The target is quercetin 2,3-dioxygenase from Gammaproteobacteria.

Target sequence: MSQILQRIPARPASDGAGVKIRRIIPSPNYGVMDPFLMLDEIRSDSADDYGAGFPPHPHRGFETITYLRQGALEHEDHMGNRGVIHAGGAQWMTAGRGVIHSEMPVNRDGAFHGFQLWLNLPATEKLRPPEYHNLQAEDIPRLELGPHEVKVLAGRFSPGASAETSDPAQETAVQGPIGDRTTQPQLWDLTLAADEPLQLALDPQLNTLVFVCEGSVSVDGRHLAAGELARVQHSGSLELHTESGAGLLLLAGRPLGEPVAQYGPFVMNTRAEIEQAIADYQSGALTAAAQ

Starting binder sequence: SKREKFKELMKKLAKKFLGKDADEFLKNFELTDSDKADLDSDAPSFDHGFRVSNQAKIVGFAKKKGIKLSKKDLHDIFLAILMFEKMVQ

The predicted pose of the binder on its target:
């Protein structure tokens, strides 16, 4: 039986220049959401406004995962990577020792809907070379579980007892493209049909978060409304149910249990390391060739 | 107040990067409710949106006016806002 440890409504963060940002995972969260540092929901109503979006800005010490449900987003960085993802795609960027990049909506109809997740790196990996991975929808496994759909961006998804006639030992696990990290991230986008329970298997040692994007969902009988984030304690399984349909994100990750020093786009372990990141950004050394 | 200090920063940035169009930008410049909440707080957190949104206000206006900002200009604008946050925290 699971337990909701925290329930947090998403809060508006910005609505300038036609881009609306709603903060789902607070930042800073003082390790409560470890290994997750931030999660923002991002919407744009502007069709041709390249001033809407995220002009060039730096990061150090962590990773970002930007996932689109609608629209198209262009990434460009100091390494010369340039990638566009469309609906269903994701941009996975390891900032590591340093990256400067932009993220601009490029869809012609002007509407897009997506999420940006900040995933911490362990201290020993915070200065690793930066990486960028452009993932299209076809790179992200989609499963139909009866009337439900699951998109597996990160981690291993095991359908569990969701198929009434299936022997659990015969169900095939699916591996998302984002992973191979100390934090063992899980990131699943679920679309639930009405009145059909869905059983999920999860490692109980991972810090587990559920965000309801649309509709409402019951998690082991406990109600979550649209726009709510829940931190969930469980023993290895969750049962999801919705009376009218729901869309939600499930995130899970192994806590690092390390000190967090965060200042703006820099996330390190100590204040001295933050001061070094600022100095490196001011001097141009943040992105120097030791990548 | 932090609001007045931030408005002075944005005025300086507008004059430096928008030239003759700075006054038009400043006439229409508005802080969001989220910006005000952070600037009015005794312990502001200044989230990702604060930096990017306020950078984007200058960059978006420049684009609309046909003012071309270099990569260094974009860097300097972002850095100025970031250093403001450090100063008032």
């Amino acid at each position: 039986m699971s337990q909701i440890l925290q329930r947090i409504p998403a809060r508006p963060a910005s609505d300038g220049a036609g881009v609306k940002i709603r903060r789902i995972i607070p930042s800073p969260n003082y390790g409560v959401m470890d290994p997750f540092l931030m999660l923002d929901e991002i919407r744009s109503d502007s069709a041709d406004d390249y001033g809407a979006g995220f002009p060039p800005h730096p990061h150090r010490g962590f990773e970002t995962i930007t996932y689109l449900r609608q629209g198209a987003l262009e990434h460009e960085d100091h390494m010369g990577n340039r990638g566009v993802i469309h609906a269903g795609g994701a941009q996975w960027m390891t900032a590591g020792r340093g990256v400067i990049h932009s993220e601009m909506p490029v869809n012609r109809d002007g509407a897009f809907h997506g999420f940006q997740l900040w995933l911490n790196l362990p201290a020993t990996e915070k200065l690793r070379p930066p990486e960028y991975h452009n993932l299209q929808a076809e790179d992200i496994p989609r499963l139909e579980l009866g009337p439900h759909e699951v998109k597996v961006l990160a981690g291993r998804f095991s359908p569990g007892a969701s198929a009434e006639t299936s022997d659990p030992a015969q169900e095939t696990a699916v591996q998302g493209p984002i992973g191979d990290r100390t934090t063992q991230p899980q990131l699943w986008d679920l679309t639930l049909a009405a009145d059909e329970p869905l059983q999920l298997a999860l490692d109980p040692q991972l810090n587990t978060l559920v965000f309801v994007c649309e509709g409402s969902v019951s998690v082991d009988g406990r109600h979550l409304a649209a726009g709510e984030l829940a931190r969930v304690q469980h023993s290895g399984s969750l049962e999801l149910h919705t009376e009218s349909g729901a869309g939600l994100l499930l995130l899970a990750g192994r806590p690092l249990g390390e000190p967090v020093a965060q200042y703006g786009p820099f996330v390190m372990n100590t204040r001295a390391e933050i001061e070094q990141a600022i100095a490196d950004y001011q001097s141009g050394a943040l992105t120097a060739a030791a990548q | 107040s932090k609001r007045e200090k931030f408005k002075e920063l944005m005025k300086k940035l507008a004059k430096k990067f928008l030239g003759k169009d700075a006054d038009e930008f400043l006439k229409n410049f508005e802080l969001t409710d989220s910006d005000k909440a952070d600037l009015d707080s005794d312990a502001p957190s200044f989230d990702h949106g604060f930096r990017v949104s306020n950078q984007a206000k200058i960059v978006g206006f420049a684009k609309k006016k046909g003012i071309k900002l270099s990569k260094k200009d974009l860097h300097d604008i972002f850095l100025a806002i970031l250093m403001f946050e450090k100063m008032v925290q």

Every structure and every effect on binding described here comes from computation rather than measurement.

## Candidate 1: Q55M/H75V

With Q55M/H75V, computed binding goes down sharply. In the starting design, binder Q55 hydrogen-bonds to the backbone of target P56, and binder H75 does the same with target Y281. Neither new side chain can donate a hydrogen bond, which may explain why the variant has no reliable predicted placement, though the two effects cannot be separated. The starting design remains the incumbent, the best design so far.

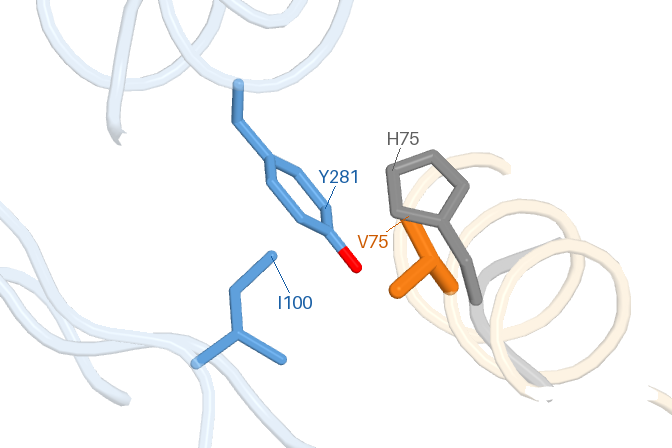
H75V near target I100 and Y281, with the old side chain gray, the new one orange and target residues blue. These views use one predicted model apiece and draw its polar contacts as dashes; the text follows the consensus of the predictions, so the two can differ.

## Candidate 2: L82W

L82W sends computed binding far down. Binder L82 rests against target Y263 and hydrogen-bonds to it through its own backbone. The tryptophan variant cannot be placed with confidence, suggesting that a large, rigid ring does not fit where leucine does.

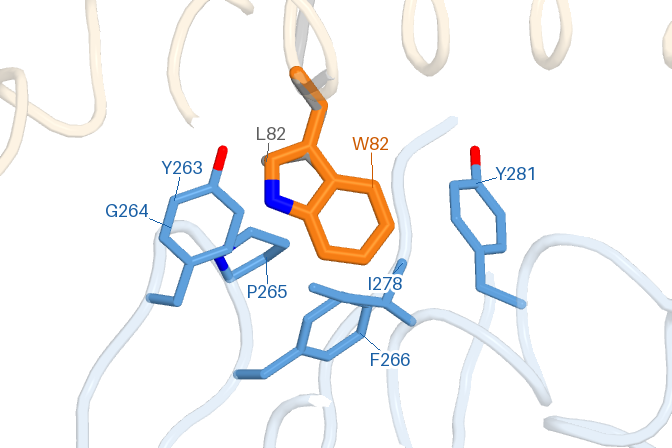
L82W overlaid on the incumbent's pose, among target Y263, P265, F266, I278 and Y281.

## Candidate 3: L82H/K86M

For L82H/K86M, computed binding drops steeply. Both original residues contact target Y263, and binder K86 also lies against target I278 and forms a salt bridge with E275. The variant's pose is uncertain. Putting a polar ring into the largely hydrophobic surroundings of binder position 82 is one plausible cause, but neither substitution is tested alone.

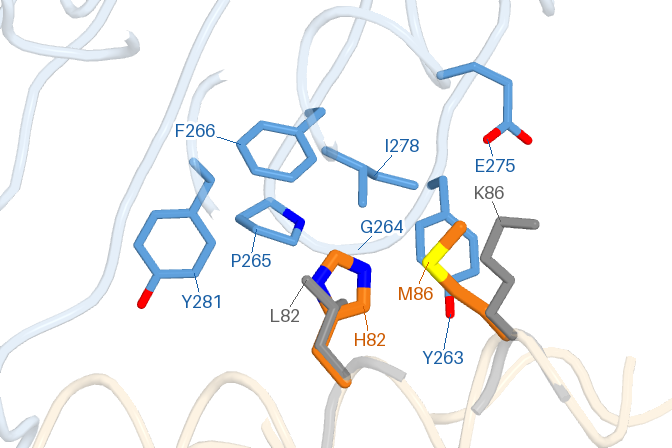
L82H/K86M overlaid on the incumbent's pose, near target Y263, F266, E275 and I278.

## Candidate 4: H48W/F78K

H48W/F78K brings a large fall in computed binding. Binder H48 sits against target H57 and W118, while binder F78 nestles among target H57, P58, P265 and Y281. No dependable pose emerges for the variant. Tryptophan may crowd the first site, and lysine may bury a charge in the second.

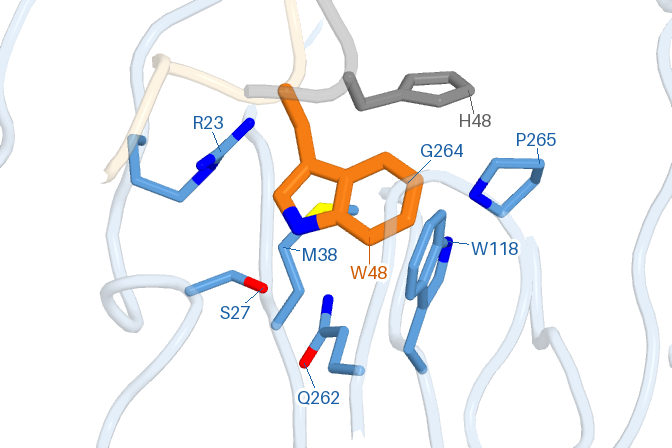
H48W overlaid on the incumbent's pose, near target R23, W118, G264 and P265.

## Candidate 5: K86Y

Under K86Y, computed binding goes down a long way. Tyrosine replaces the flexible lysine that reaches target Y263, E275 and I278, and the binder no longer has a well-defined placement. A stiff aromatic ring may be awkward here, although there are no trustworthy new contacts to confirm it.

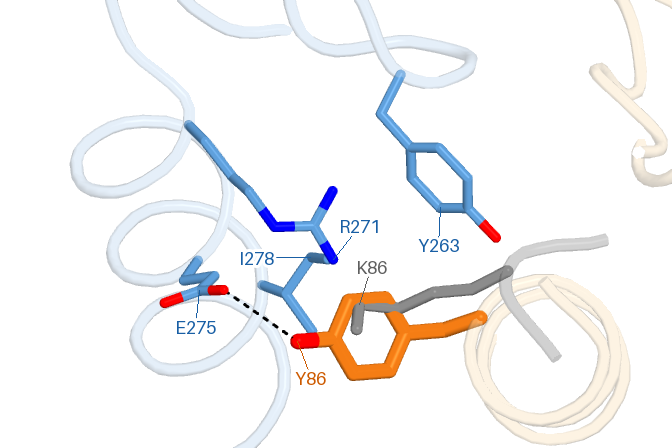
K86Y beside target Y263, R271, E275 and I278.

## Candidate 6: K63F/K86L

K63F/K86L leaves computed binding about level. Binder F63 reaches target A52, where lysine has no stable partner, while binder L86 gives up the salt bridge and only grazes target Y263, R271, E275 and I278. The pose shifts: binder R51 moves from target G264 and P265 to Y263, and binder S34 loses its hydrogen bond to target A13. Either gains offset losses or the salt bridge matters little. Neither substitution is kept.

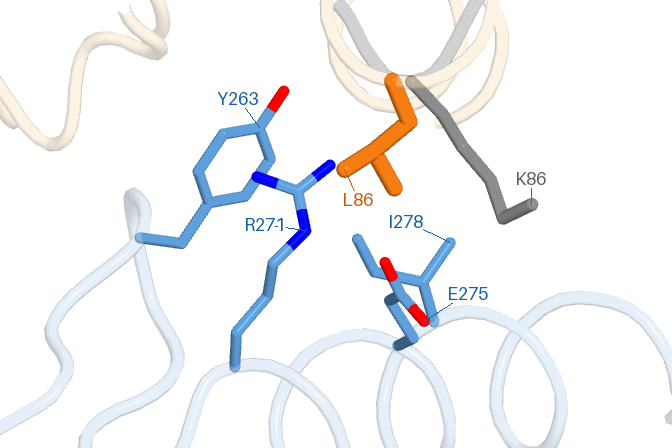
K86L near target Y263, R271, E275 and I278, with the old binder overlaid on the new pose.

## Candidate 7: S53Q/Q55W

With S53Q/Q55W, computed binding falls heavily. Binder S53 skims target S14 and G16, and binder Q55 lies on target P55 while bonding to the P56 backbone. Both replacements are larger, and the variant finds no convincing pose. Crowding against these target loops or loss of the glutamine's bond could be responsible.

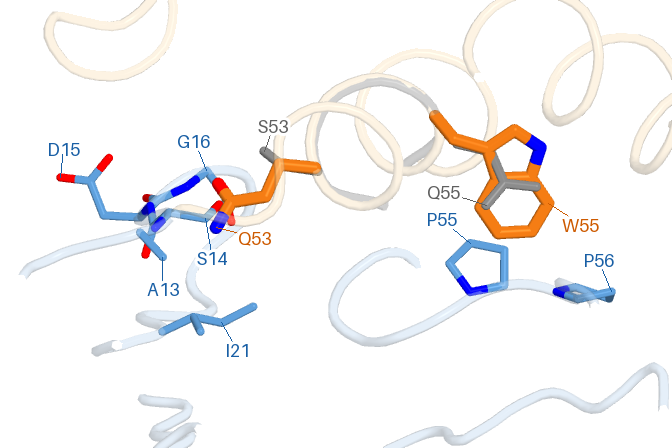
S53Q/Q55W overlaid on the incumbent's pose, by target S14, G16, P55 and P56.

## Candidate 8: A56Y/F78I

A56Y/F78I takes computed binding down by a wide margin. The small binder A56 meets target P55, and the ring of binder F78 spans target H57, P58, P265 and Y281. Tyrosine may be too bulky for the first role and isoleucine too compact for the second, but the variant's placement is too uncertain to tell.

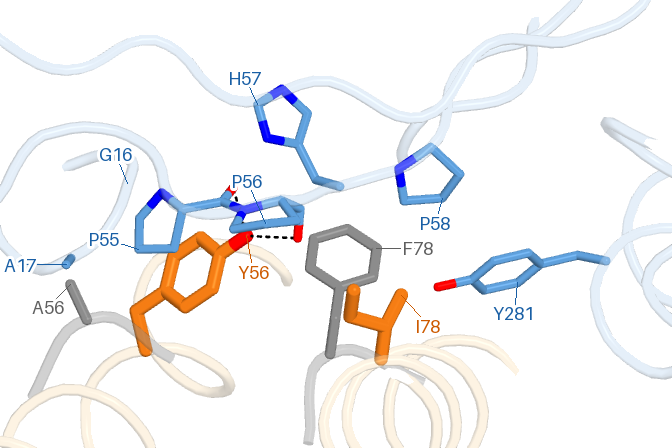
A56Y/F78I with target A17, P55, H57, P58 and Y281.

## Candidate 9: E85P

With E85P, computed binding goes up sharply. Binder E85, in helix 5, only brushes target Y263, and proline makes no lasting target contact. The pose shifts, however, and binder H48 gains target H59, G264 and P265. Binder R51 leaves those last two residues, and binder K86 loses its backbone hydrogen bond to target Y263.

The benefit appears indirect. Proline restricts the backbone and interrupts helical hydrogen bonding, so it may reshape the end of the helix and let binder H48 seat more fully. Removing a negative charge could also contribute. This candidate becomes the incumbent.

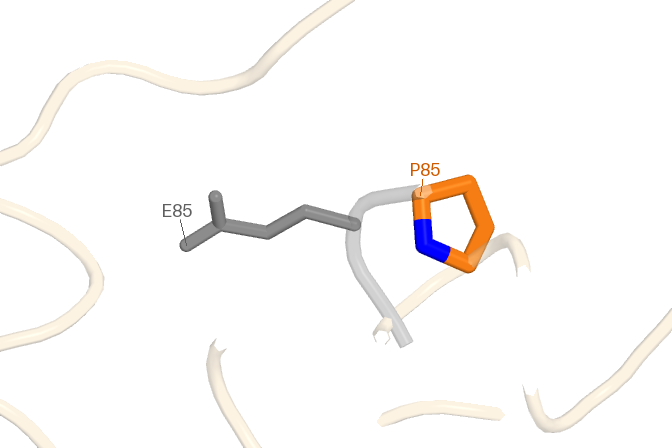
E85P with the old binder overlaid on the new pose and no target residue close enough to draw.

## Candidate 10: R51I/L79F

R51I/L79F raises computed binding. Binder F79 keeps leucine's contacts with target Y281 and Q282 and adds I278, plausibly covering more of that target helix. Binder R51 leans on target Y263 in the incumbent, whereas isoleucine only skims G264 and P265. Elsewhere, binder D33 no longer sits near the like-charged target D15, and binder L82 loses contact with target F266. Neither substitution can take the credit alone, and both join E85P in the new incumbent.

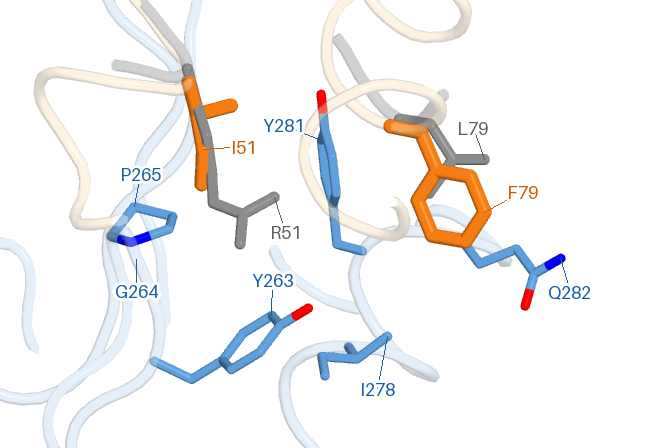
R51I/L79F with target Y263, G264, P265, I278, Y281 and Q282.

## Candidate 11: H75Q

After H75Q, computed binding holds steady. Like histidine, glutamine lies against target Y281 and hydrogen-bonds to its backbone. A donor of similar reach seems sufficient, with no need for a ring. The incumbent keeps H75.

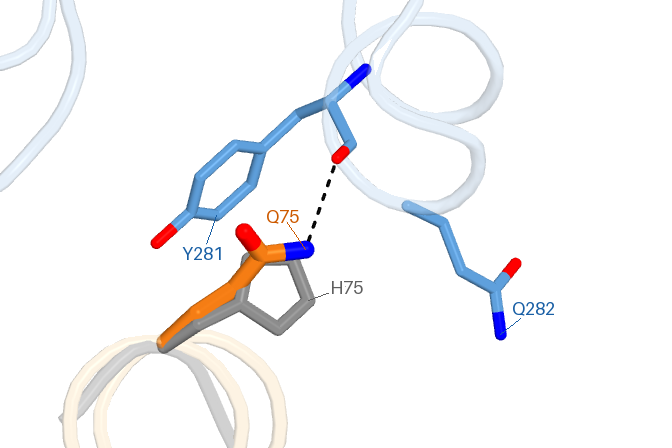
H75Q beside target Y281 and Q282.

## Candidate 12: S34A/F79Y

S34A/F79Y makes little difference to computed binding. Alanine preserves the contact of binder S34 with target S14, suggesting that the serine hydroxyl is dispensable in this pose. Binder Y79 still meets target Y281 and Q282 and adds a hydrogen bond to Q282, but loses I278, possibly an even trade. Neither substitution is carried forward.

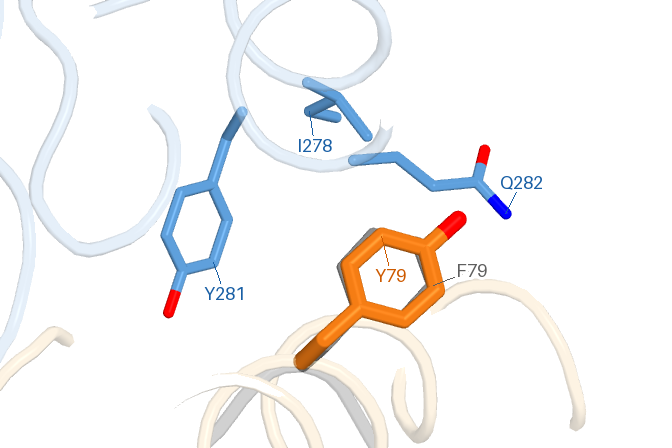
F79Y with target I278, Y281 and Q282.

## Candidate 13: S53V/L82F

For S53V/L82F, computed binding goes down steeply. Binder S53 fits against target G16, while the branched valine has only glancing contact with S14 and G16. Binder F82 retains the interactions with target Y263 and gains P265, F266 and I278, but loses Y281. Target I278 also loses binder F79 and gains binder K86. The new ring may displace useful packing, or valine may fit the target loop poorly. The incumbent stays.

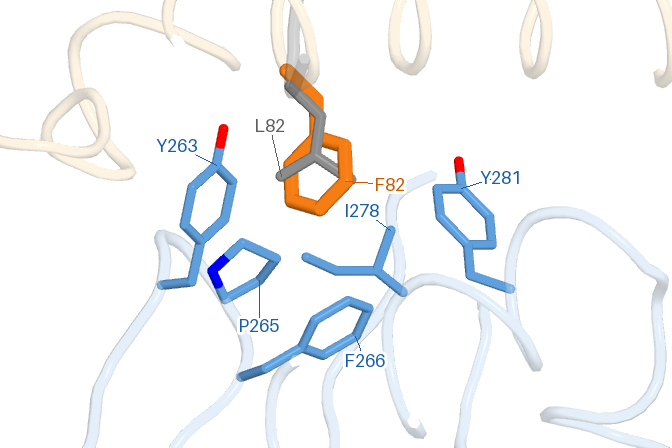
L82F among target Y263, P265, F266, I278 and Y281.

## Candidate 14: L82M

L82M leaves computed binding essentially unchanged. Methionine preserves leucine's interactions with target Y263 and Y281 and also reaches P265, F266 and I278. A flexible hydrophobic chain seems to adapt to this patch, though the contacts do not explain why the extra reach earns nothing. Leucine is retained.

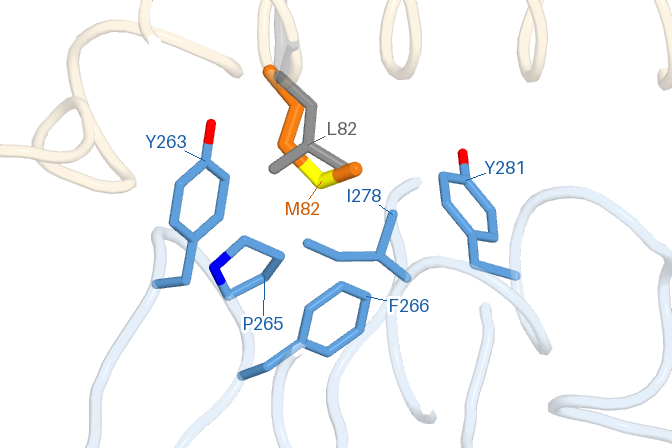
L82M among target Y263, P265, F266, I278 and Y281.

## Candidate 15: S34W/A56F

With S34W/A56F, computed binding goes down. Binder W34 touches target A13 as well as S14, while binder F56 exchanges alanine's contact with target P55 for A17, A52 and G53. Binder K63 gains target A52, and binder V52 loses target H57. The added bulk may disturb the seating of binder helix 4, and the pair is not kept.

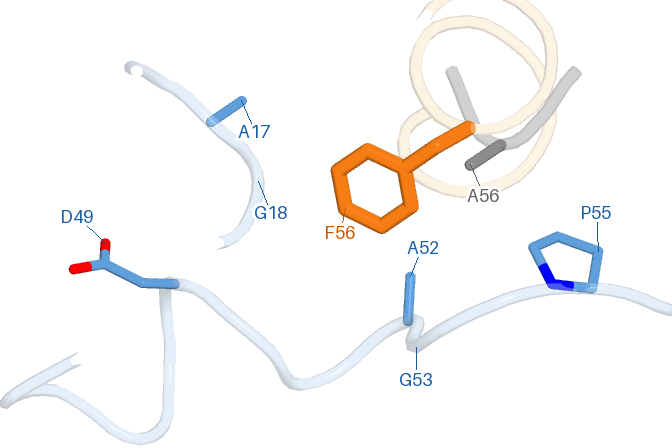
A56F near target A17, A52, G53 and P55.

## Candidate 16: K86E

K86E keeps computed binding about where it is. Binder K86 rests on target Y263 and pairs with E275, whereas glutamate gives up both and forms a salt bridge with target R271. With a partner of each sign nearby, this position appears to accept either charge. The incumbent retains lysine.

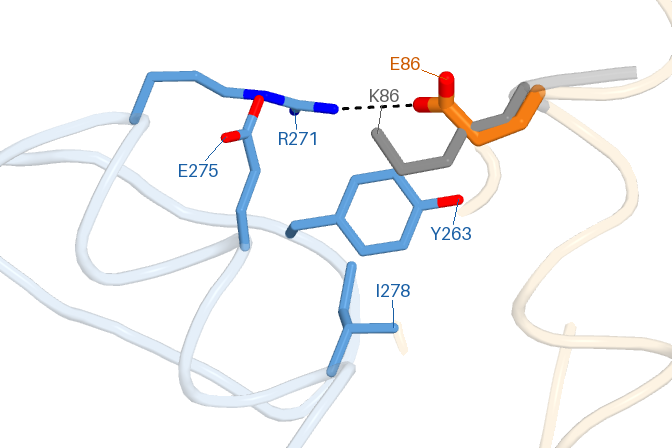
K86E near target Y263, R271, E275 and I278.

## Candidate 17: Q55R/L82F

Q55R/L82F lowers computed binding. Binder R55 bonds to the backbone of target P55 as well as P56, and binder F82 adds target P265, F266 and I278 to leucine's partners. Other gains include a salt bridge from binder K71 to target E76. However, binder D47 loses its salt bridge with target R23, and binder H48 and V52 lose target H59 and H57, respectively. These losses may outweigh the gains. Both candidates containing L82F fall, which casts suspicion on it without isolating it. The incumbent stays.

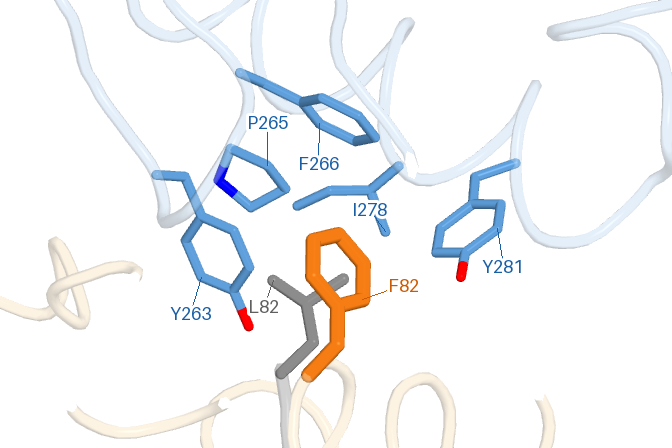
L82F among target Y263, P265, F266, I278 and Y281.

## What the predictions favor

The best design overall is candidate 10, carrying R51I/L79F/E85P, with a confidently predicted interface and computed binding far above that of the start.

Final binder sequence: SKREKFKELMKKLAKKFLGKDADEFLKNFELTDSDKADLDSDAPSFDHGFIVSNQAKIVGFAKKKGIKLSKKDLHDIFFAILMFPKMVQ

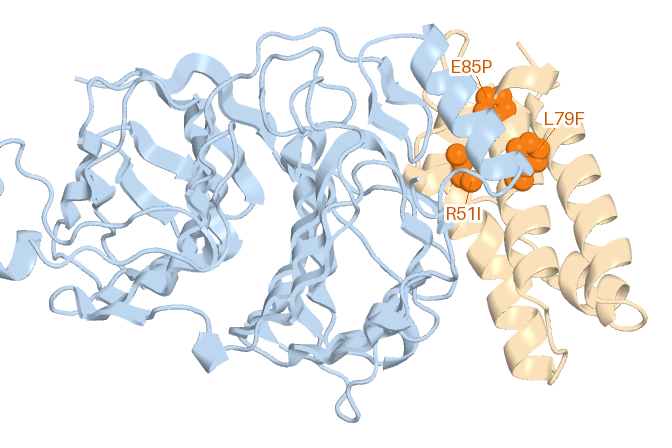
The final complex, with the target pale blue, the binder pale orange and the R51I/L79F/E85P side chains as orange spheres.

Binder helices 4 and 5 carry most of the modelled interface. On helix 4, the predictions favor H48 seated among target H57, H59, W118, G264 and P265, glutamine at 55 bonding to the target P56 backbone, and small side chains at 53 and 56. Just before this helix, binder D47 pairs with target R23.

On helix 5, they favor a hydrogen-bond donor at 75 for the target Y281 backbone, phenylalanine at 78, phenylalanine or tyrosine at 79, and leucine or methionine at 82 against target Y263. Proline at binder 85 gives the only gain traceable to a single substitution, apparently through the pose, while 86 accepts either charge.

The predictions disfavor tryptophan at binder 82 and tyrosine at 86. Paired substitutions also argue, less firmly, against other rings at 82, added bulk at 48, 53 or 56, and losing the donors at 55 and 75 or the ring at 78.